Editing a nanobody against a Solitalea outer membrane protein

The target is an outer membrane protein beta-barrel domain-containing protein from Solitalea.

Target sequence: MKYIYKLLSLAFIVCLLSAKANAQYKYYTNFSWNTALPMSPTSDYISKYSVRGAGFEWGGFVKPRVSLSGFIGWNVFYQAKGHQTYISPEGGAVTGTPYNYINAIPIFAKASYYFKDPTSEKIAPYFGIGVGTTWQKQNTDFGLYSFYRDGWMFGLFPELGLEYSVNPISAINFNVRYNQSFETDQVDKLGYLGFNIGFVYRY

Starting nanobody, numbered sequentially along the chain: EVQLVESGGGLVQPGGSLRLSCVGSGRLSSYIMIGWYRQAPGQEPEFLARILNDGTINYADSVKGRFTISRDLAKSTVYLQMDYLKPEDTAVYYCNAFLFSRQSNAWGQGTQVTVSS

Backbone model:
Amino acid sequence: MKYIYKLLSLAFIVCLLSAKANAQYKYYTNFSWNTALPMSPTSDYISKYSVRGAGFEWGGFVKPRVSLSGFIGWNVFYQAKGHQTYISPEGGAVTGTPYNYINAIPIFAKASYYFKDPTSEKIAPYFGIGVGTTWQKQNTDFGLYSFYRDGWMFGLFPELGLEYSVNPISAINFNVRYNQSFETDQVDKLGYLGFNIGFVYRY
Amino acid sequence: EVQLVESGGGLVQPGGSLRLSCVGSGRLSSYIMIGWYRQAPGQEPEFLARILNDGTINYADSVKGRFTISRDLAKSTVYLQMDYLKPEDTAVYYCNAFLFSRQSNAWGQGTQVTVSS
């Protein structure tokens, strides 16, 4: 009977596939829709909730429940400040509606701890802390006049989230992240609470 | 809350000079613009000069060539150099800043300038 060698070969191939499958999911990407609520003192300039934002995260697991990742995002804040009279650059009064804008680009490294293994459990809560920078541009538009200030800021980015696995290679991520970026000589402190939904791809 | 404090006013002879100072409690980058107004007794307030956050300077026509506005970013101070002073320049001089964050005006308490013999 020559079928014993075929059965042993098949068993060996199945073992190799099983071991390979167990090791395959150590990296991930996350593309997210980022919304945000400005916090004080940023809310003095813009208090309106923003639904304009996106983010990208790339990371890897250094332990089954611990990941290290890089993140880059973009949040856009906008508020019309109401029709009123303002002083023009030439010294006269001007009536109009000023428009305030913030463009924020956070860039940070993050360490995350998952309370359950996200590659094998259906739901994995986690917390993370990011350290990095944010570029902020504030722009005020009075129609005929526009004023801006911008700068790079040091920031801390604590995060809490839930990762819901759709299958072994994909998940939906829900998280809350606080952007705390410290003032510089060019710009005021930036603070906002982010509510983010992402698509995670594992490989 | 931003506070502005003027100094340098006083009594001067016609043709003389004074330099006013305005010190703010915040960074100059906190202002969209900062500058000077004056109000004589029985008159409406008059714009004199201002500096925008990008360094652009605007003067009222009534003071061009006689008054010079400048700033020291490190000291958060704005100056008004007033030359060839006339009795008509007698007024209370006010510093004014227009803020980025709240888009509101901050005013100093004013400093008296008197030009007479």

All structures and binding effects here are computational predictions, and none was measured experimentally.

1. The binder's M33, in CDR1, rests against target S88 and F147, and its F100, in CDR3, against target Y45, F147, Y148 and R149. Is binding diminished in the M33S/F100H mutant? Yes, the prediction is sharply diminished, with no reliable placement on the target. Both edits shrink a hydrophobic side chain and make it polar, which probably weakens packing around target F147.

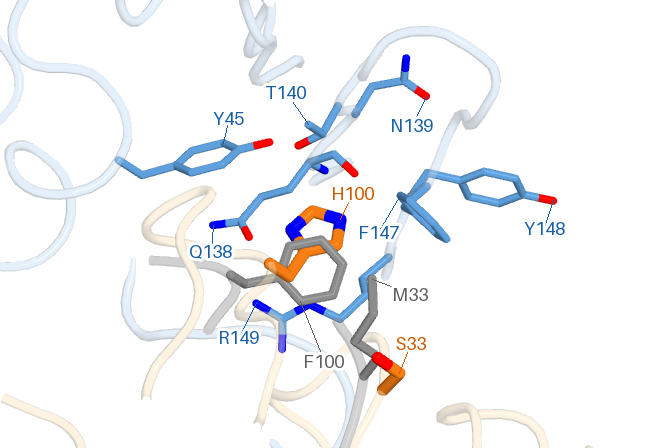
F100H and M33S near target Y45, F147 and R149, with old side chains gray, new ones orange and target residues blue. Each close-up shows one of several predicted models, with close polar atoms joined by dashes; a bond that most other predictions lack is treated as absent in the text.

2. What is the verdict on F100L with N105Y, which replace that same ring and a CDR3 asparagine grazing target I87: help, hindrance or neither? A large predicted hindrance. The complex cannot be modelled with confidence. Leucine is hydrophobic but lacks a flat aromatic face, which may matter here, though the bulky tyrosine could also be responsible.

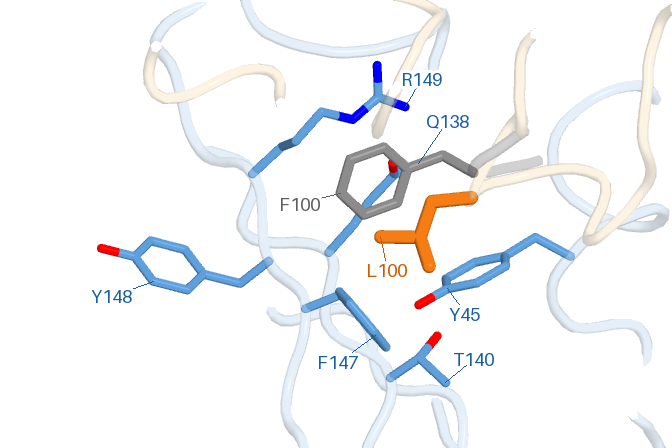
F100L beside target Y45, F147 and Y148.

3. In CDR3, N96 brushes target I87, and S101 brushes target D44, Y45, R149 and D188. Does N96G/S101P bind better than the current lead? No, it is predicted to bind far worse, and no dependable arrangement emerges. Glycine loosens a backbone and proline constrains it, so either could misshape the loop.

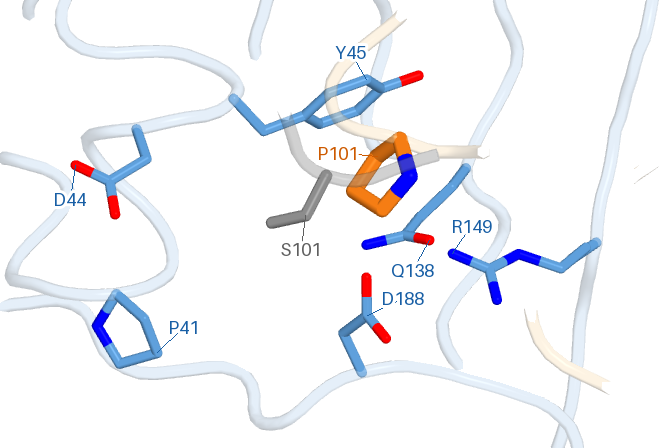
S101P near target D44, Y45, R149 and D188.

4. In CDR1, S29 hydrogen-bonds to target R149 and the D185 backbone and leans on Q186, while S30 skims R149 and D188. Does S29G/S30K diminish binding? Yes, in the prediction. K30 forms salt bridges with target E183 and D188 and takes over the backbone bond to R149, but G29 hardly makes contact, and binder R27 swaps its salt bridge from D188 to D185. The new charge pairs apparently fail to repay the loss of serine's anchoring.

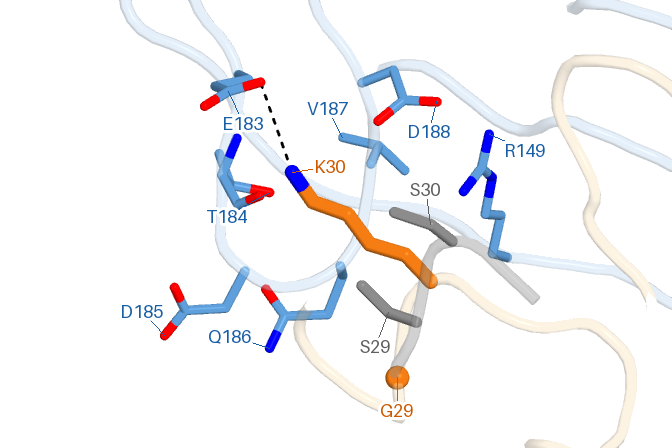
S29G and S30K near target R149, E183, D185 and D188.

5. R50, in CDR2, just reaches target P89, and S101 lies lightly against target D44, Y45, R149 and D188. Is R50Q/S101T a help, a hindrance or neither? Neither, really, by the prediction, so the starting design stays. Q50 makes only glancing contacts, while T101 nestles against target D44 and Y45 and hydrogen-bonds to R149 and D188. Threonine keeps serine's hydroxyl, which may explain why it is tolerated.

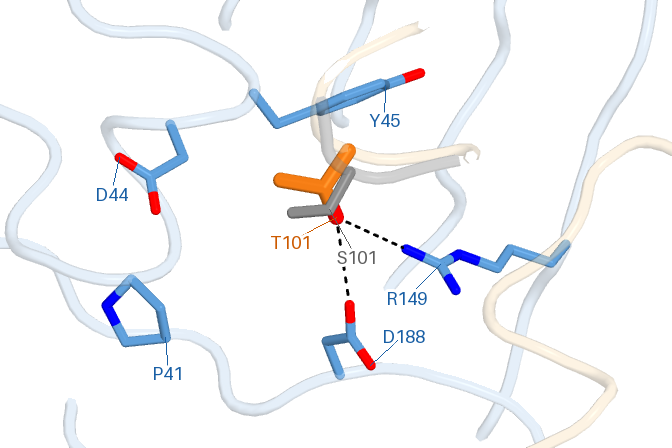
S101T among target D44, Y45, R149 and D188.

6. N58, in CDR2, has no lasting contact, while F100 lies against target Y45 and F147 to R149. Would you agree that N58R/F100L beats the current lead? No, predicted binding is far worse, without a credible docked structure. F100L has now fared badly with two different partners, which casts suspicion on losing the ring.

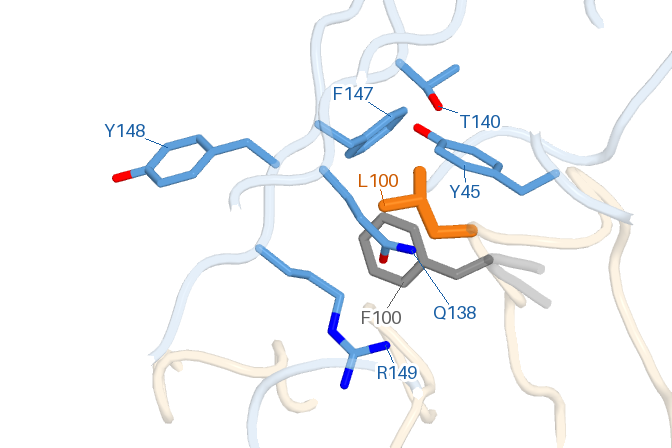
F100L near target Y45, F147 and R149.

7. The binder's I32, in CDR1, and F100 both touch target F147. Is binding diminished by I32Y/F100L? Yes, severely in the prediction, and the binder's position is again uncertain. A new ring at 32 evidently does not compensate for removing the one at 100, although I32Y alone remains untested.

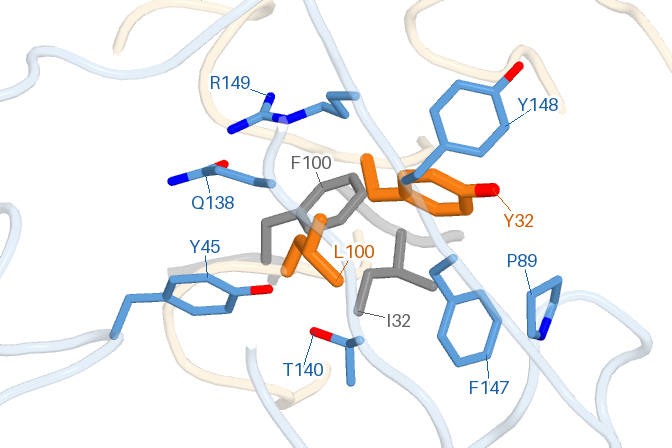
I32Y and F100L around target F147, with Y45 and P89.

8. How would you judge R50F/S101D, which alters the light contacts of R50 with target P89 and of S101 with target D44, Y45, R149 and D188? A major predicted hindrance, leaving no trustworthy model of the complex. Aspartate would bring negative charge close to target D44 and D188, so repulsion is plausible, though F50 may contribute.

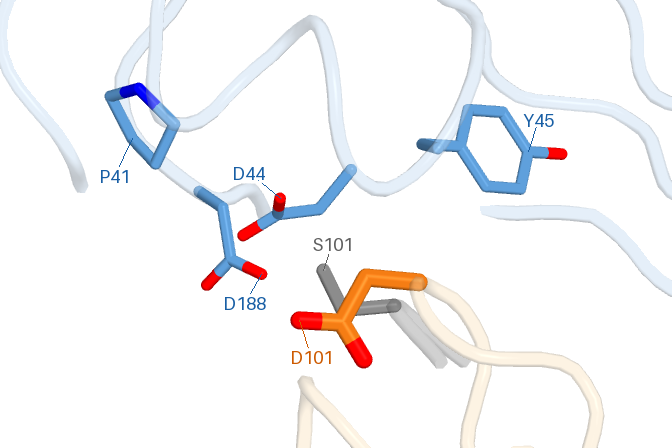
S101D near target D44, Y45 and D188.

9. R27, in CDR1, forms a salt bridge with target D188, hydrogen-bonds to the T184 backbone and touches D185, while M33 meets target S88 and F147. Is R27Y/M33W a better binder than the current lead? Yes, it is predicted to be better, and both edits are carried forward. Y27 lies along target E183, T184 and D185, and W33 extends its position's reach to I87 and P89. Binder R50 also gains a hydrogen bond to the P89 backbone. Broader packing seems to outweigh the lost salt bridge, but the credit cannot be divided between the edits.

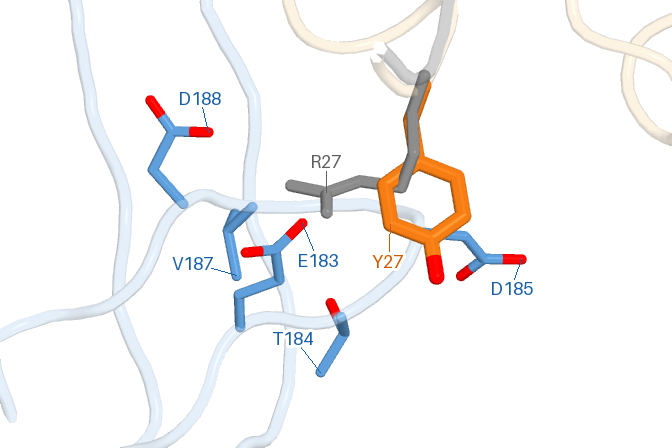
R27Y beside target E183, T184 and D185.

10. Y27 now covers target E183 to D185, and S101 hydrogen-bonds to target R149 and D188. Does Y27S/S101I diminish binding? Yes, the predicted drop is large. S27 reaches only D185, and I101 presses against D44, Y45 and D188 without hydrogen bonding. Losing the ring's coverage and burying charged groups against a nonpolar side chain could both be costly.

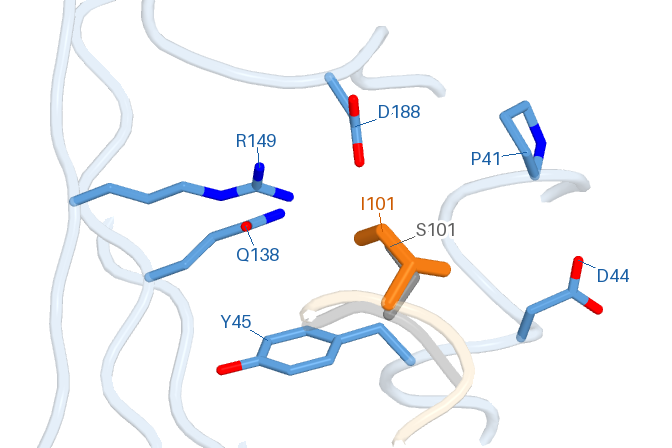
S101I among target D44, Y45, R149 and D188.

11. Does Y27G/R50V help, hinder or do neither, given that Y27 lies on target E183 to D185 and R50 hydrogen-bonds to the backbone of target S88 and P89? It hinders predicted binding. G27 has no persistent contact, V50 touches P89 without those bonds, and binder R102 loses its salt bridge to target D44. The shorter residues probably give up too much of the interface.

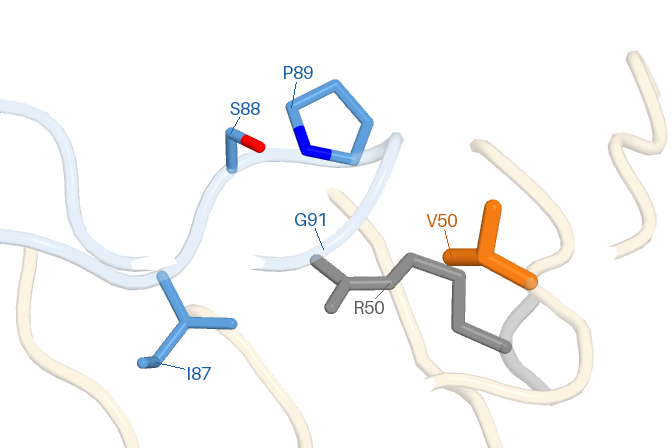
R50V near target I87, S88 and P89.

12. S30 grazes target R149 and D188, and F100 sits against target Y45, Q138, F147, Y148 and R149. Does S30R/F100W outdo the current lead? Yes, predicted binding improves, and this mutant becomes the current lead. W100 keeps all those neighbors and adds a hydrogen bond to Q138, while R30 remains peripheral. Tryptophan's broad ring and NH donor offer the likelier explanation, though neither edit is tested alone.

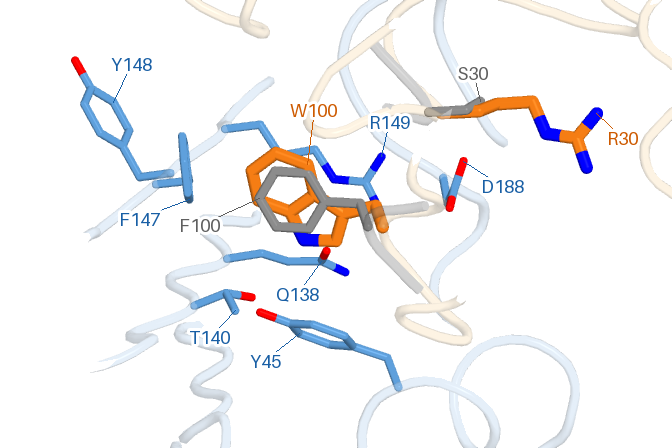
F100W and S30R near target Y45, Q138, F147 and R149.

13. S29 bonds to target R149 and the D185 backbone, and F98, in CDR3, contacts target Y86 and F142. Is binding diminished in S29F/F98L? Yes, it is computed to be weaker. F29 keeps the backbone bond to R149 but loses the bond to D185, and L98 no longer reaches Y86. Either loss could account for the decline.

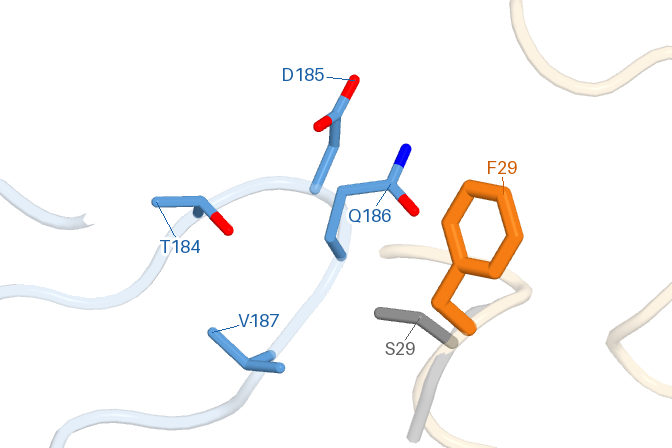
S29F beside target D185 and Q186.

14. What is your verdict on Y27R/S29F, which replaces the tyrosine lying on target E183 to D185 and the serine bonded to the D185 backbone? A strong predicted hindrance. Binder R27 and R30 gain salt bridges to the target's acidic loop, and F29 touches much of it, but the D185 backbone bond disappears, as does the bond from binder S101 to target D188. Charge pairing on an exposed loop may be a poor substitute for a close fit.

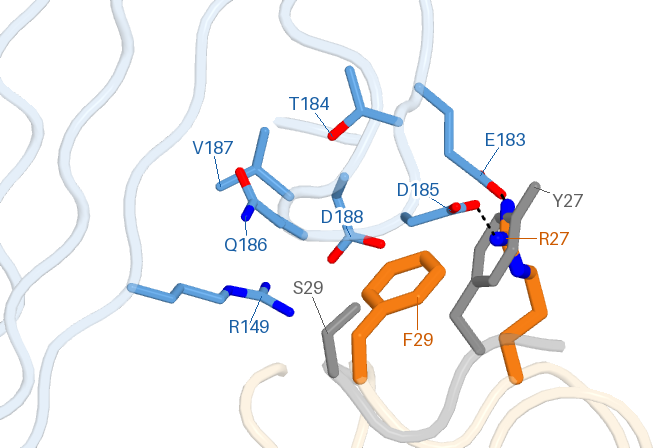
Y27R and S29F along target E183, D185 and D188.

15. S104, in CDR3, has no stable contact, while S29 holds target R149, D185 and Q186. Is S29F/S104T superior to the current lead? No, it is predicted to be far worse. T104 also stays clear of the target, and F29 again forfeits the D185 hydrogen bond. This points toward a need for serine at 29, though the contacts do not explain the size of the drop.

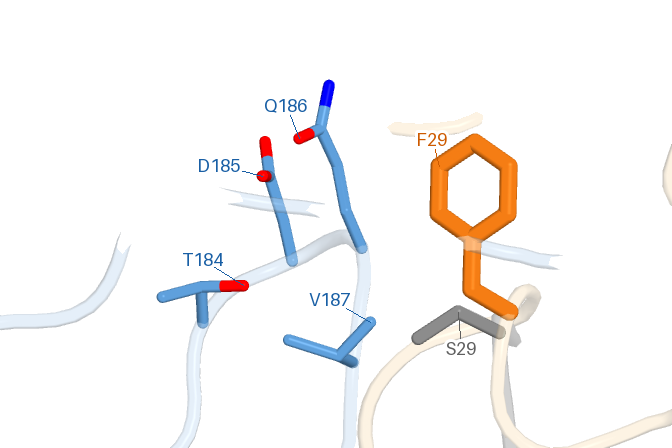
S29F near target T184, D185 and Q186.

16. Y27 spans target E183 to D185, and N53, in CDR2, hydrogen-bonds to the backbone of target Y148. Does Y27S/N53R diminish binding? Yes, greatly, according to the prediction. S27 offers just a hydrogen bond to the D185 backbone, while R53 loses the Y148 bond and sits against target R149. Repulsion between the arginines probably compounds the loss of the ring.

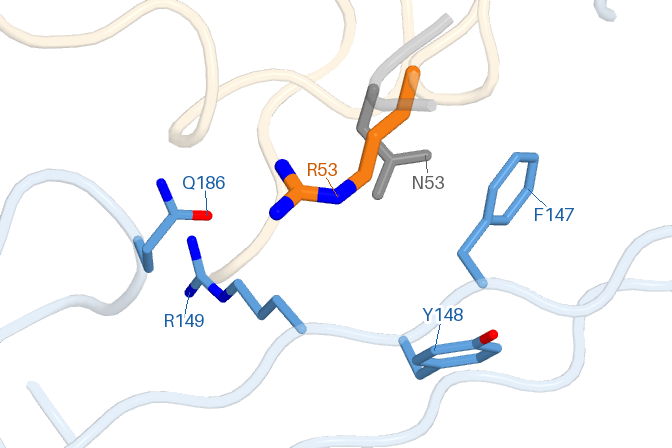
N53R near target Y148 and R149.

The best design overall is mutant 12, carrying R27Y, S30R, M33W and F100W. It is predicted to bind far better than the start, and its modelled interface is moderately confident.

Final sequence: EVQLVESGGGLVQPGGSLRLSCVGSGYLSRYIWIGWYRQAPGQEPEFLARILNDGTINYADSVKGRFTISRDLAKSTVYLQMDYLKPEDTAVYYCNAFLWSRQSNAWGQGTQVTVSS

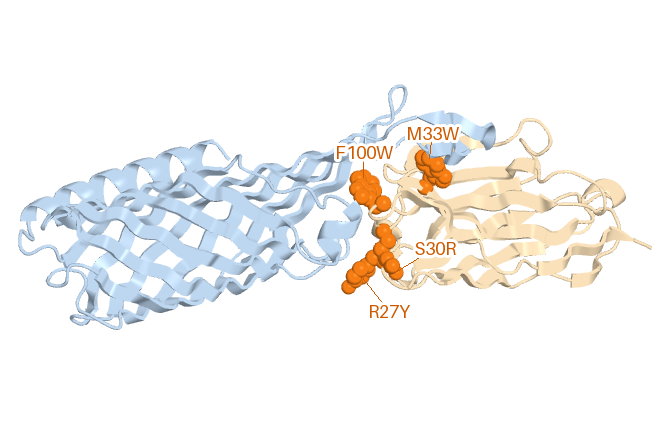
The final complex, with the target pale blue, the binder pale orange and side chains that differ from the start as orange spheres.

What does this target want from a binder? The predictions favor large aromatic side chains at three positions: W100 among target Y45, Q138 and F147 to R149, W33 across target I87 to P89 and F147, and Y27 along target E183 to D185. Binder I32 and F98 add hydrophobic contact around target F142.

They also favor small hydroxyl-bearing residues beside the acidic loop, with serine at 29 and serine or threonine at 101. Binder R50 and N53 bond to the target's backbone, R102 pairs with target D44, and Q103 hydrogen-bonds to target N100 and T140.

Since every edit comes paired with another, the warnings are inferences. The predictions argue against leucine or histidine at 100, glycine or phenylalanine at 29, proline, aspartate or isoleucine at 101, and positive charge at 53 beside target R149. They also discourage trading Y27 for a small residue or for extra salt bridges.